Mutating a minibinder against an LprI-domain protein

The binder covered a mostly helical surface on a lysozyme inhibitor LprI N-terminal domain-containing protein from Alteromonadaceae. This surface combined exposed aromatic rings, flanking arginines and a short polar loop. The 64-residue binder lay against it with its first two helices.

Target sequence: MLLLAPLASQAAPSAKDIETSCKNASTRSVTYSMCLDEKLKTTQTSYDAWIQSREIELEKVAKDTGRESIIYEFKKSNDFYKQFIESQCRRVFFENQSKGNAADRYRVCKIRQMLSRIEQMEQEAE

Starting binder sequence: NSNPTENALAAAELMQEGGLSPGQKRDAVRMMREQLEAEAAGEAEDELTPEQRFLIEFLIREAE

The predicted pose of the binder on its target:
Amino acid sequence: MLLLAPLASQAAPSAKDIETSCKNASTRSVTYSMCLDEKLKTTQTSYDAWIQSREIELEKVAKDTGRESIIYEFKKSNDFYKQFIESQCRRVFFENQSKGNAADRYRVCKIRQMLSRIEQMEQEAE
Amino acid sequence: NSNPTENALAAAELMQEGGLSPGQKRDAVRMMREQLEAEAAGEAEDELTPEQRFLIEFLIREAE
């Protein structure tokens, strides 16, 4: 079965790939910022779906083993990661407030951090 | 890719979400005011929609 190799090469784009894609798309009356906003919404949806899927899996493991800490620590870790994403990306936003691209940098920051966390959950689920 | 309108809209979003320090709120309000002032002066490259302008004006008033 060769499905994993082709799928891996077609895996989710990096934040840099998304930036490049949105710069190219901006020549069609959809602005760069509008494109990034849509990519952020799509990434957010995928991120939330991965959290939910992992919660379901780990709830089963916790129940089957009687070890509630397995799901408790996963949920706690996700709460901290959400706080980190917002804190880090607000820092990026305000650091760039004198430049005209603060909103775009904020969106890219959130996309990058969520994609990184998705990759972590994906690897852990193997 | 400079876009003062998008910065003002992002500042408004952060104001709605909450959790900003007093200094960050002041900076966010300044960004929103700068967009409104540029529009009034005819100097804005992009303009807010009426709905977006209403939201930003509301948030500035709430911060006062």

Every structure, gain, loss and unchanged result described here was computed, not measured. Each mutant was made from and compared with the parent, meaning the best design up to that point. Mutations always refer to binder residues.

Met31Ser changed a methionine in the binder's second helix that rested against the target's Phe93 and Gln97. The mutation was predicted to be harmful. No reliable bound structure emerged, but serine was probably too short and polar to cover the aromatic ring.

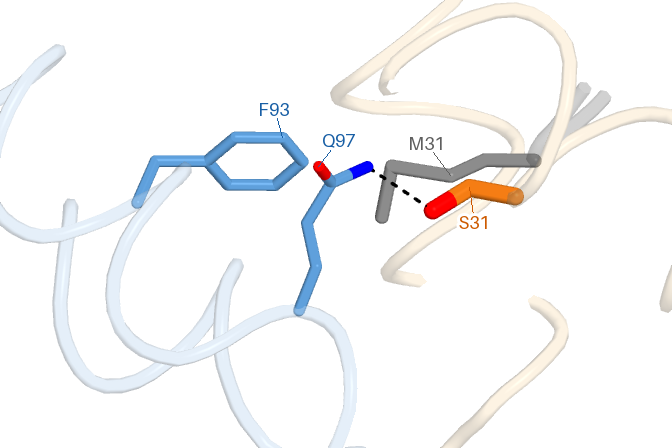
Met31Ser beside the target's Phe93 and Gln97, with the old side chain in gray, the new one in orange and target residues in blue. Here and below, any dashes link polar atoms that lie close in one sampled model; some don't hold up in repeat predictions, and the text doesn't count them.

In the first helix, Glu6Gln replaced a glutamate that touched the target's Ser33 and formed a salt bridge with its Arg107. Predicted binding was unchanged. Glutamine kept the Ser33 contact and hydrogen-bonded to Arg107, suggesting that a neutral polar partner served as well as a charged one.

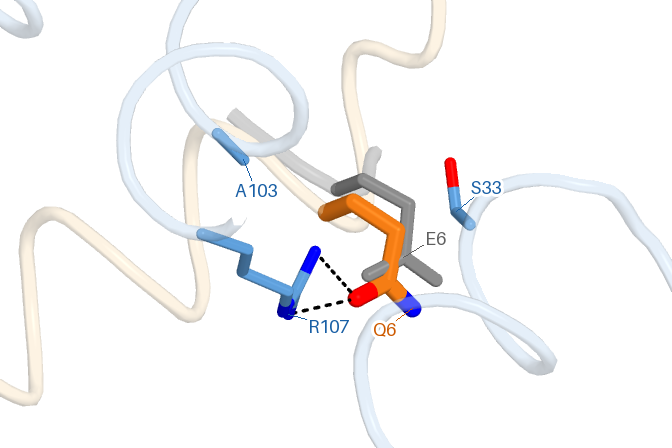
Glu6Gln with the target's Ser33, Ala103 and Arg107.

One turn along, Ala10Met altered an alanine that lay against the target's Phe93 and Ala103. Computed binding went up, and this mutant became the parent. Methionine retained those contacts and also reached the target's Tyr106 and Arg107. Its long, flexible side chain likely filled space that alanine had left empty.

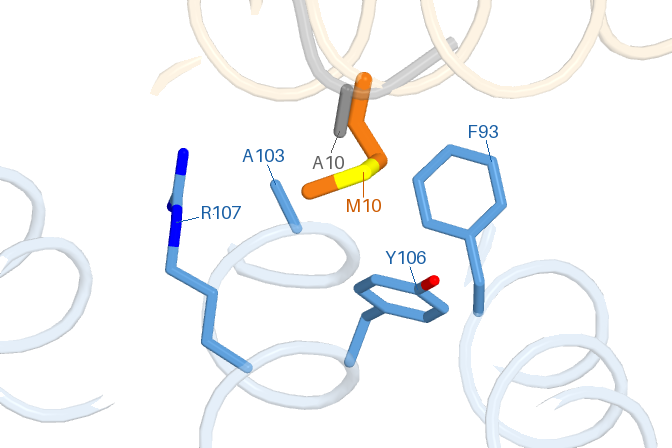
Ala10Met among the target's Phe93, Ala103, Tyr106 and Arg107.

Glu17Asn removed a charge near the end of the first helix, where glutamate formed a salt bridge with the target's Arg90 but also sat near its negatively charged Glu86. The change was predicted to be harmless, with no gain. Asparagine only grazed Arg90, so the loss of an attraction and a repulsion may have cancelled out.

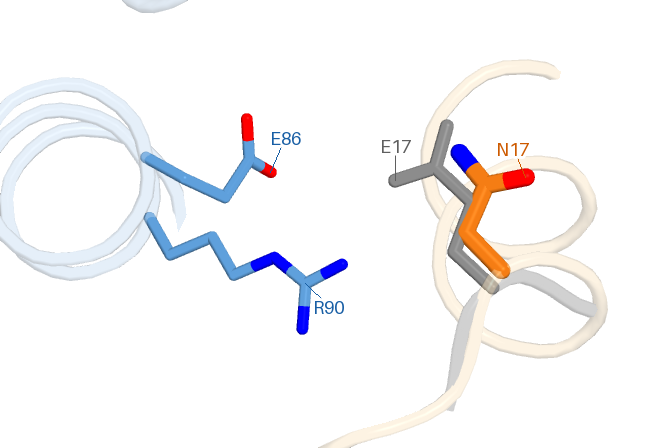
Glu17Asn near the target's Glu86 and Arg90.

Asn7Trp came next. In the parent, this first-helix asparagine hydrogen-bonded to the target backbone at Lys99, Ala102 and Ala103, and nestled against Gly100 and Ala102. Predicted binding was sharply reduced, and the mutant could not be placed with confidence. A bulky indole probably could neither fit against the loop nor reproduce those bonds.

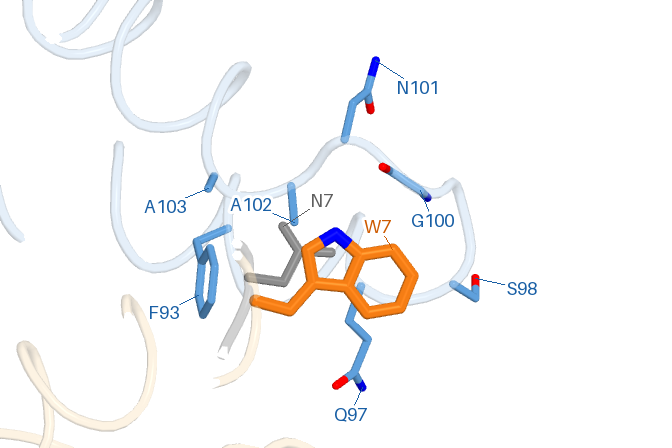
Asn7Trp beside the target's Phe93, Gln97 and Gly100 through Ala103.

Another mutant combined Asn7Tyr, at the same backbone-binding position, with Ser2Ile, at a serine near the binder's N-terminus that brushed the target's Gly100. The pair was predicted to destabilize the complex severely, leaving no dependable binding geometry. The tryptophan result made tyrosine the likelier cause, although neither mutation was tested alone.

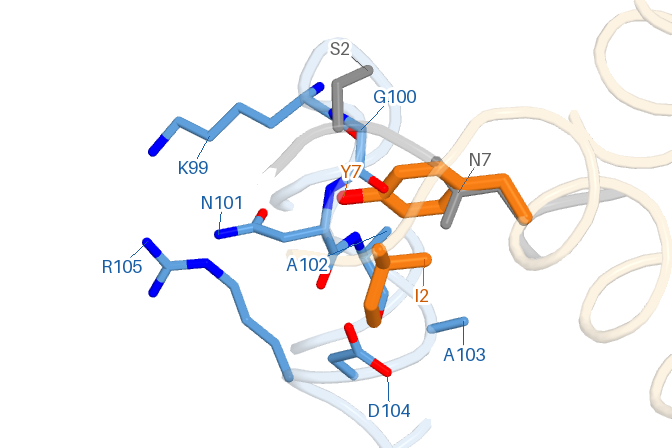
Asn7Tyr and Ser2Ile, laid onto the parent's pose, near the target's Lys99 through Arg105.

Ala11Tyr enlarged a first-helix alanine that sat against the target's Phe93. Computed binding fell steeply, and the bound arrangement became uncertain. With the helix already close to that ring, there was presumably no room for tyrosine.

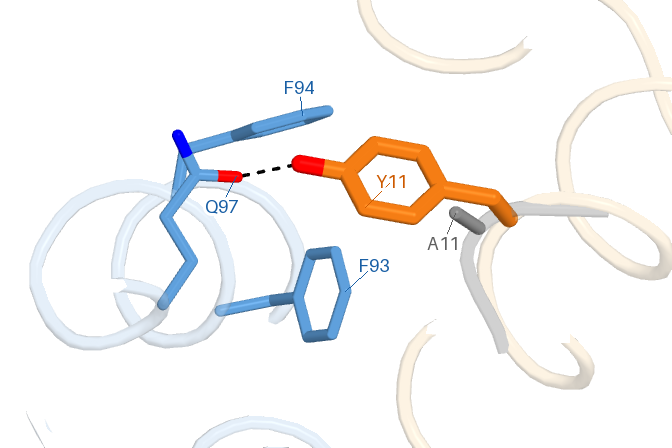
Ala11Tyr with the target's Phe93, Phe94 and Gln97.

Glu6Gln was then paired with Met31Ile, altering both the salt bridge to the target's Arg107 and the methionine on its Phe93 and Gln97. Predicted binding stayed about level, and the parent was kept. Gln6 again hydrogen-bonded to Arg107, while Ile31 held Phe93 but not Gln97, and the binder's Asn7 lost its packing against target Gly100. Set beside the serine result, this suggested that position 31 mainly needed to give Phe93 nonpolar cover.

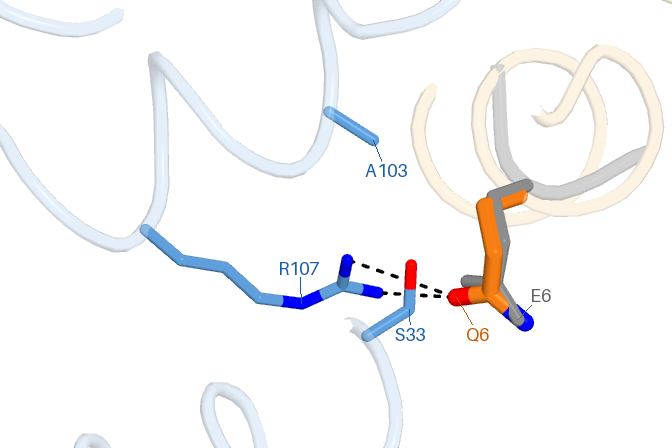
Glu6Gln, from the mutant also carrying Met31Ile, with the target's Ser33, Ala103 and Arg107.

Ser2Lys put a positive charge where serine made only glancing contact with the target's Gly100. It was predicted to have no real effect. Lysine touched Gly100 just as lightly, as might be expected at an exposed edge.

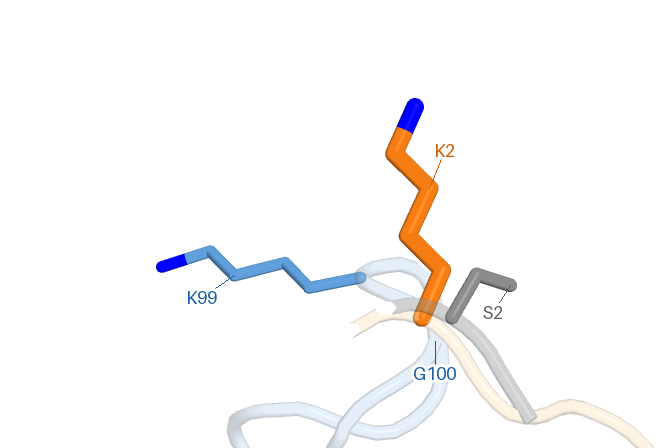
Ser2Lys near the target's Lys99 and Gly100.

In the third helix, Phe54Ala removed a ring that had no consistent contact with the target. Computed binding hardly moved. Alanine likewise stayed clear of the target, and the binder's Asn7 again slipped off target Gly100 at no evident cost. This result said little about whether the ring mattered for the binder's own folding.

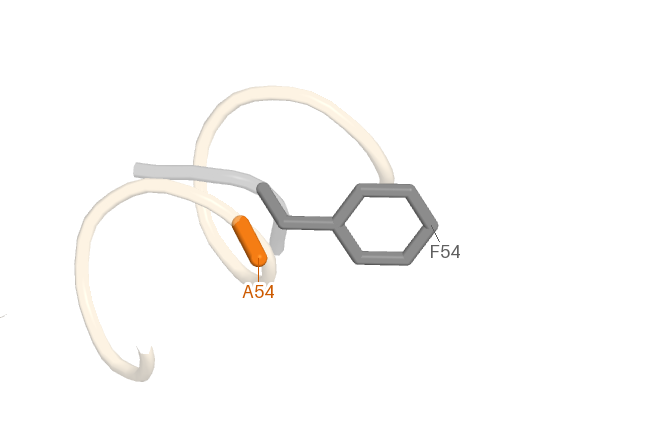
Phe54Ala, with no target residue close enough to be drawn.

Asn7Asp exchanged the amide bonded to the target backbone at Lys99, Ala102 and Ala103 for a carboxylate. This was predicted to stabilize the complex, and it joined Met10 in the parent. Aspartate still lay against Gly100 and Ala102, but its backbone partners were now Asn101, Ala102 and Ala103. Here the target's loop entered a helix, and the first turn of a helix typically exposes backbone NH groups. A compact, negative acceptor probably capped them better than asparagine, in a way neither aromatic residue could.

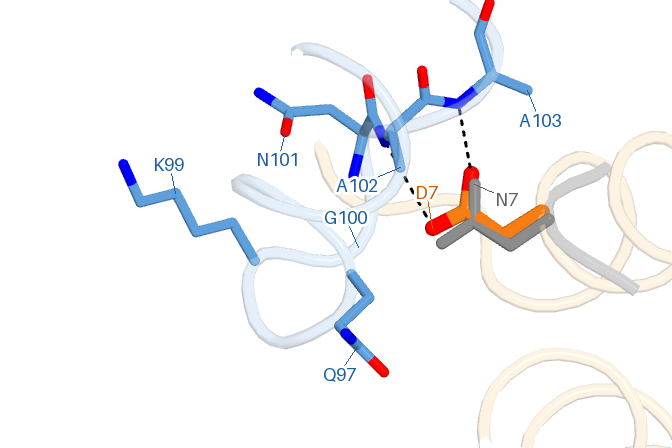
Asn7Asp with the target's Gln97 and Lys99 through Ala103.

Leu14Gln changed a first-helix leucine surrounded by the target's Arg90, Phe93, Phe94 and Tyr106. The mutation was predicted to be very harmful. Glutamine gained a hydrogen bond to Arg90 and still touched Phe93, but lost Phe94 and Tyr106. The new bond apparently could not repay the cost of putting a polar amide among aromatic rings.

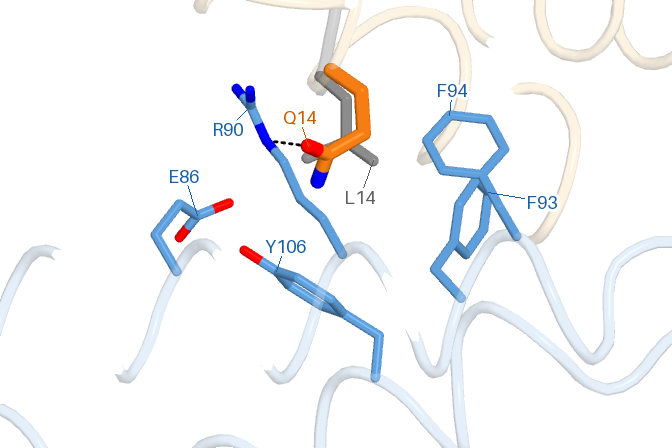
Leu14Gln among the target's Glu86, Arg90, Phe93, Phe94 and Tyr106.

Asn3Tyr and Ala11Lys were made together. The binder's Asn3 shared a backbone hydrogen bond with the target's Gly100, and Ala11 sat on its Phe93. Predicted binding was greatly reduced, with no trustworthy model of the complex. Crowding at position 11 would agree with the Ala11Tyr result, but the mutation at position 3 could also have contributed.

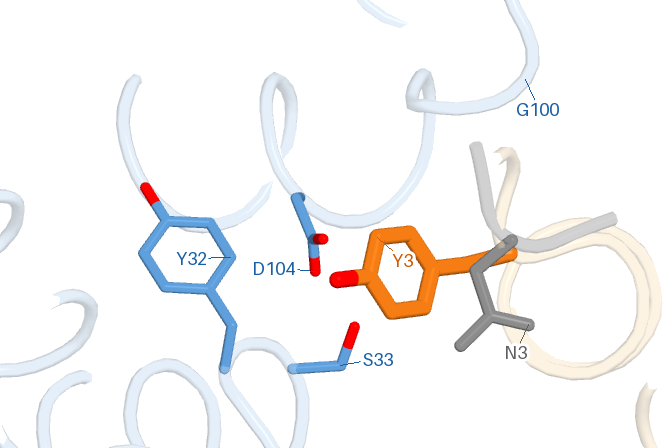
Asn3Tyr, from the mutant also carrying Ala11Lys, laid onto the parent's pose near the target's Tyr32, Ser33, Gly100 and Asp104.

Asn1Ser with Met10Leu changed a terminal residue that skimmed the target's Gly100 and Asn101, and the methionine spanning its Phe93, Ala103, Tyr106 and Arg107. Together they were predicted to be neutral, so the parent stood. Ser1 remained peripheral, now also brushing target Asp104, and Leu10 kept methionine's contacts except Arg107. Elsewhere, the binder's Asn3 gained a hydrogen bond to target Ser33, and its Leu14 lost touch with target Tyr106. Leucine seemed to fill the space at position 10 adequately.

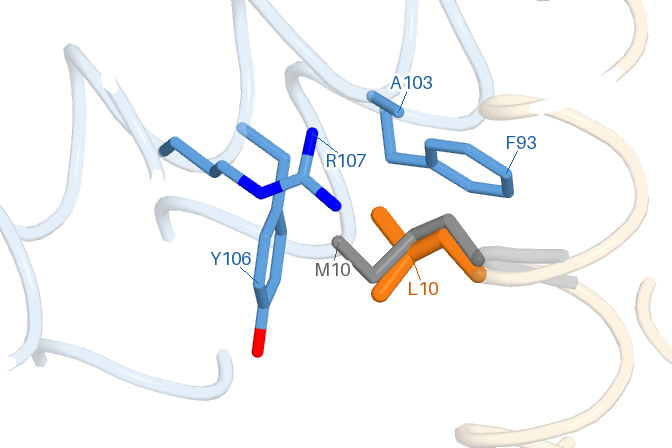
Met10Leu, from the mutant also carrying Asn1Ser, with the target's Phe93, Ala103, Tyr106 and Arg107.

Ala28Asp introduced a charge into the second helix, where alanine lightly touched the target's Phe94. Computed binding went down by a wide margin. Aspartate pressed against Phe94 and hydrogen-bonded to target Gln97, but the binder's Asp27 lost its hold on Gln97, and its Leu20 came away from target Arg90. A carboxylate beside the ring was probably costly to strip of water, and it seemed to unsettle its neighbors.

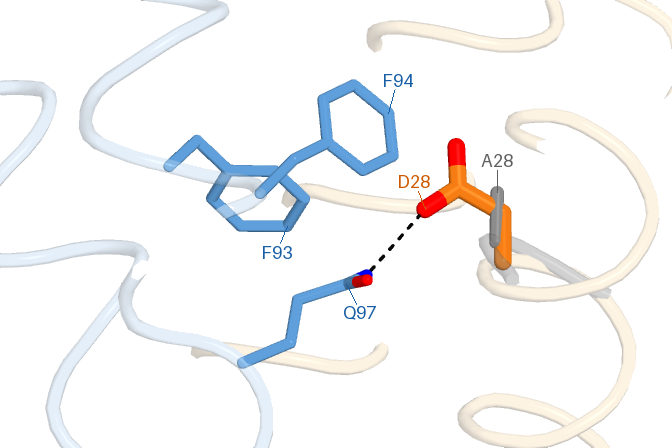
Ala28Asp beside the target's Phe93, Phe94 and Gln97.

Glu6Gln returned alongside Glu34Arg. Glu6 was still salt-bridged to the target's Arg107 and touching its Ser33, whereas Glu34, in the second helix, had no lasting target contact. Predicted binding was improved, and both mutations were carried forward. Gln6 hydrogen-bonded to Arg107, Arg34 just reached target Gln97, and the binder's Asn3 gained a hydrogen bond to Ser33. These modest changes did not clearly explain the gain. Glu6Gln had been neutral in an earlier parent, but Glu34Arg was never tested alone, so the credit stayed with the pair.

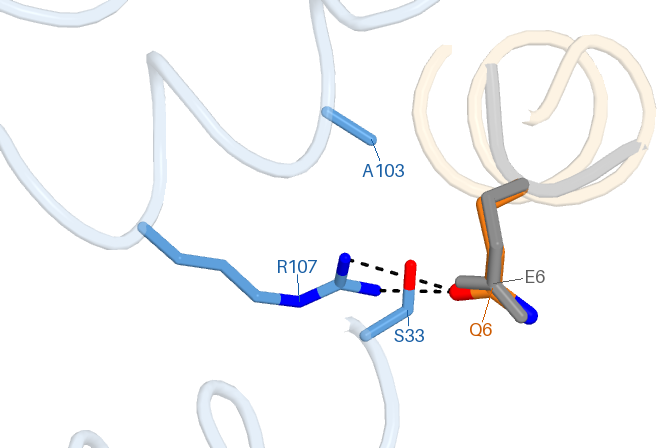
Glu6Gln, from the mutant also carrying Glu34Arg, with the target's Ser33, Ala103 and Arg107.

Ser2Ala was combined with Leu14Arg. The serine now rested on the target's Gly100, and the leucine lay among its Arg90, Phe93, Phe94 and Tyr106. This mutant was predicted to destabilize the complex strongly, and its placement was unreliable. Arginine was the more plausible cause, since it brought a positive charge to an aromatic patch beside Arg90, though the two effects were not separated.

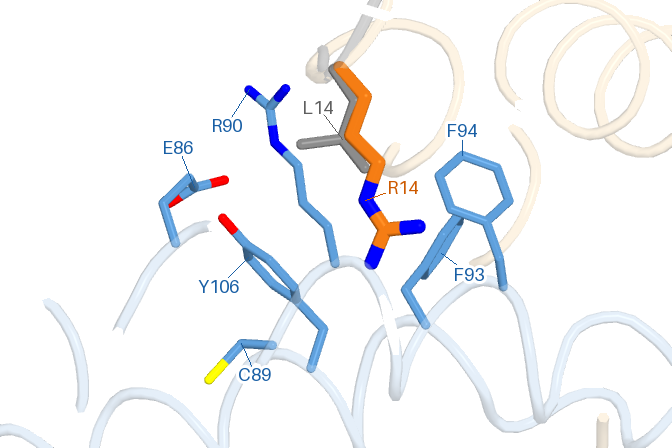
Leu14Arg, from the mutant also carrying Ser2Ala, laid onto the parent's pose near the target's Arg90, Phe93, Phe94 and Tyr106.

Leu14Met replaced the same leucine, with its contacts to the target's Arg90 and aromatic rings. Predicted binding was essentially unchanged. Methionine preserved all of those contacts, which suggested that nonpolar bulk mattered more here than exact shape.

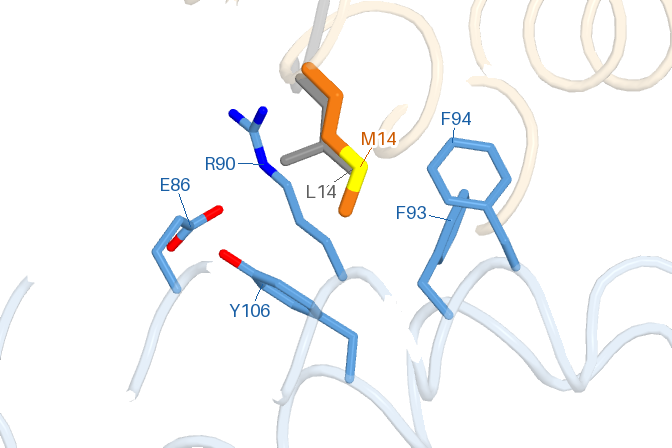
Leu14Met among the target's Glu86, Arg90, Phe93, Phe94 and Tyr106.

Asp27Leu altered a second-helix aspartate that touched the target's Phe94 and Gln97 and hydrogen-bonded to the latter. The swap was predicted to be harmless but no improvement. Leucine kept the packing without the hydrogen bond, while the binder's Arg34 bonded to the side chain and backbone of Gln97, perhaps making up the difference.

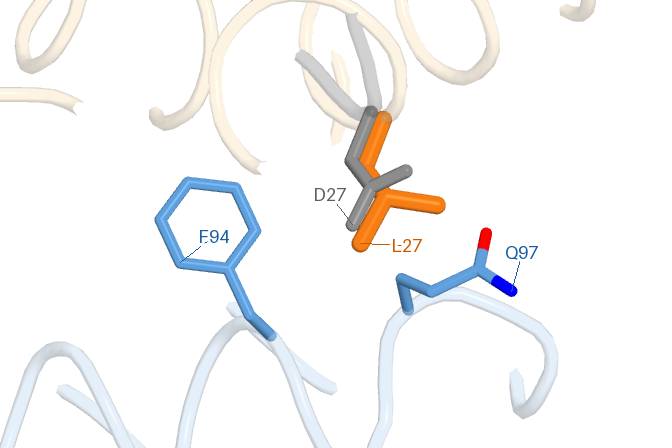
Asp27Leu with the target's Phe94 and Gln97.

The best design overall carried Glu6Gln, Asn7Asp, Ala10Met and Glu34Arg. Its predicted binding was far better than that of the starting design, and its interface was modelled with confidence.

Final binder sequence: NSNPTQDALMAAELMQEGGLSPGQKRDAVRMMRRQLEAEAAGEAEDELTPEQRFLIEFLIREAE

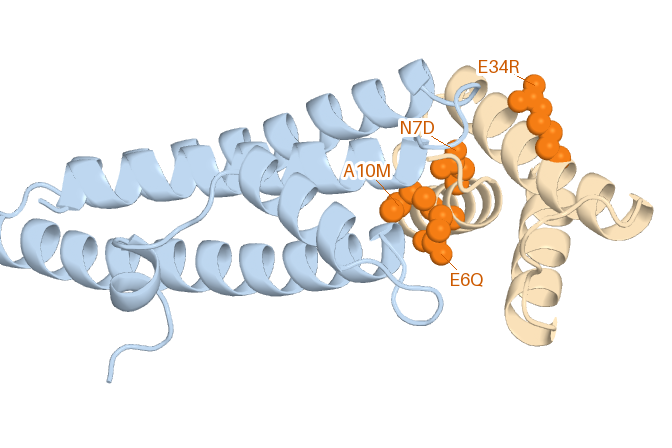
The final complex, with the target in pale blue, the binder in pale orange and side chains that differ from the start as orange spheres.

The predictions favored a binder that covered the target's Phe93, Phe94 and Tyr106 with sizeable nonpolar side chains: methionine or leucine at binder positions 10 and 14, and methionine or isoleucine at 31. Alanine suited positions 11 and 28, close against the rings. At position 7 they favored aspartate, facing the target backbone from Asn101 to Ala103. Around this core, glutamine at 6 with arginine at 34 was favored as a pair, while positions 2, 17 and 27 tolerated changes of charge.

The changes to avoid, by these predictions, were aromatic bulk at 7, large residues at 11, polar or charged residues at 14, aspartate at 28 and a small polar residue at 31. New hydrogen bonds at 14 and 28 did not rescue computed binding when they came with polar groups against the target's aromatic surface.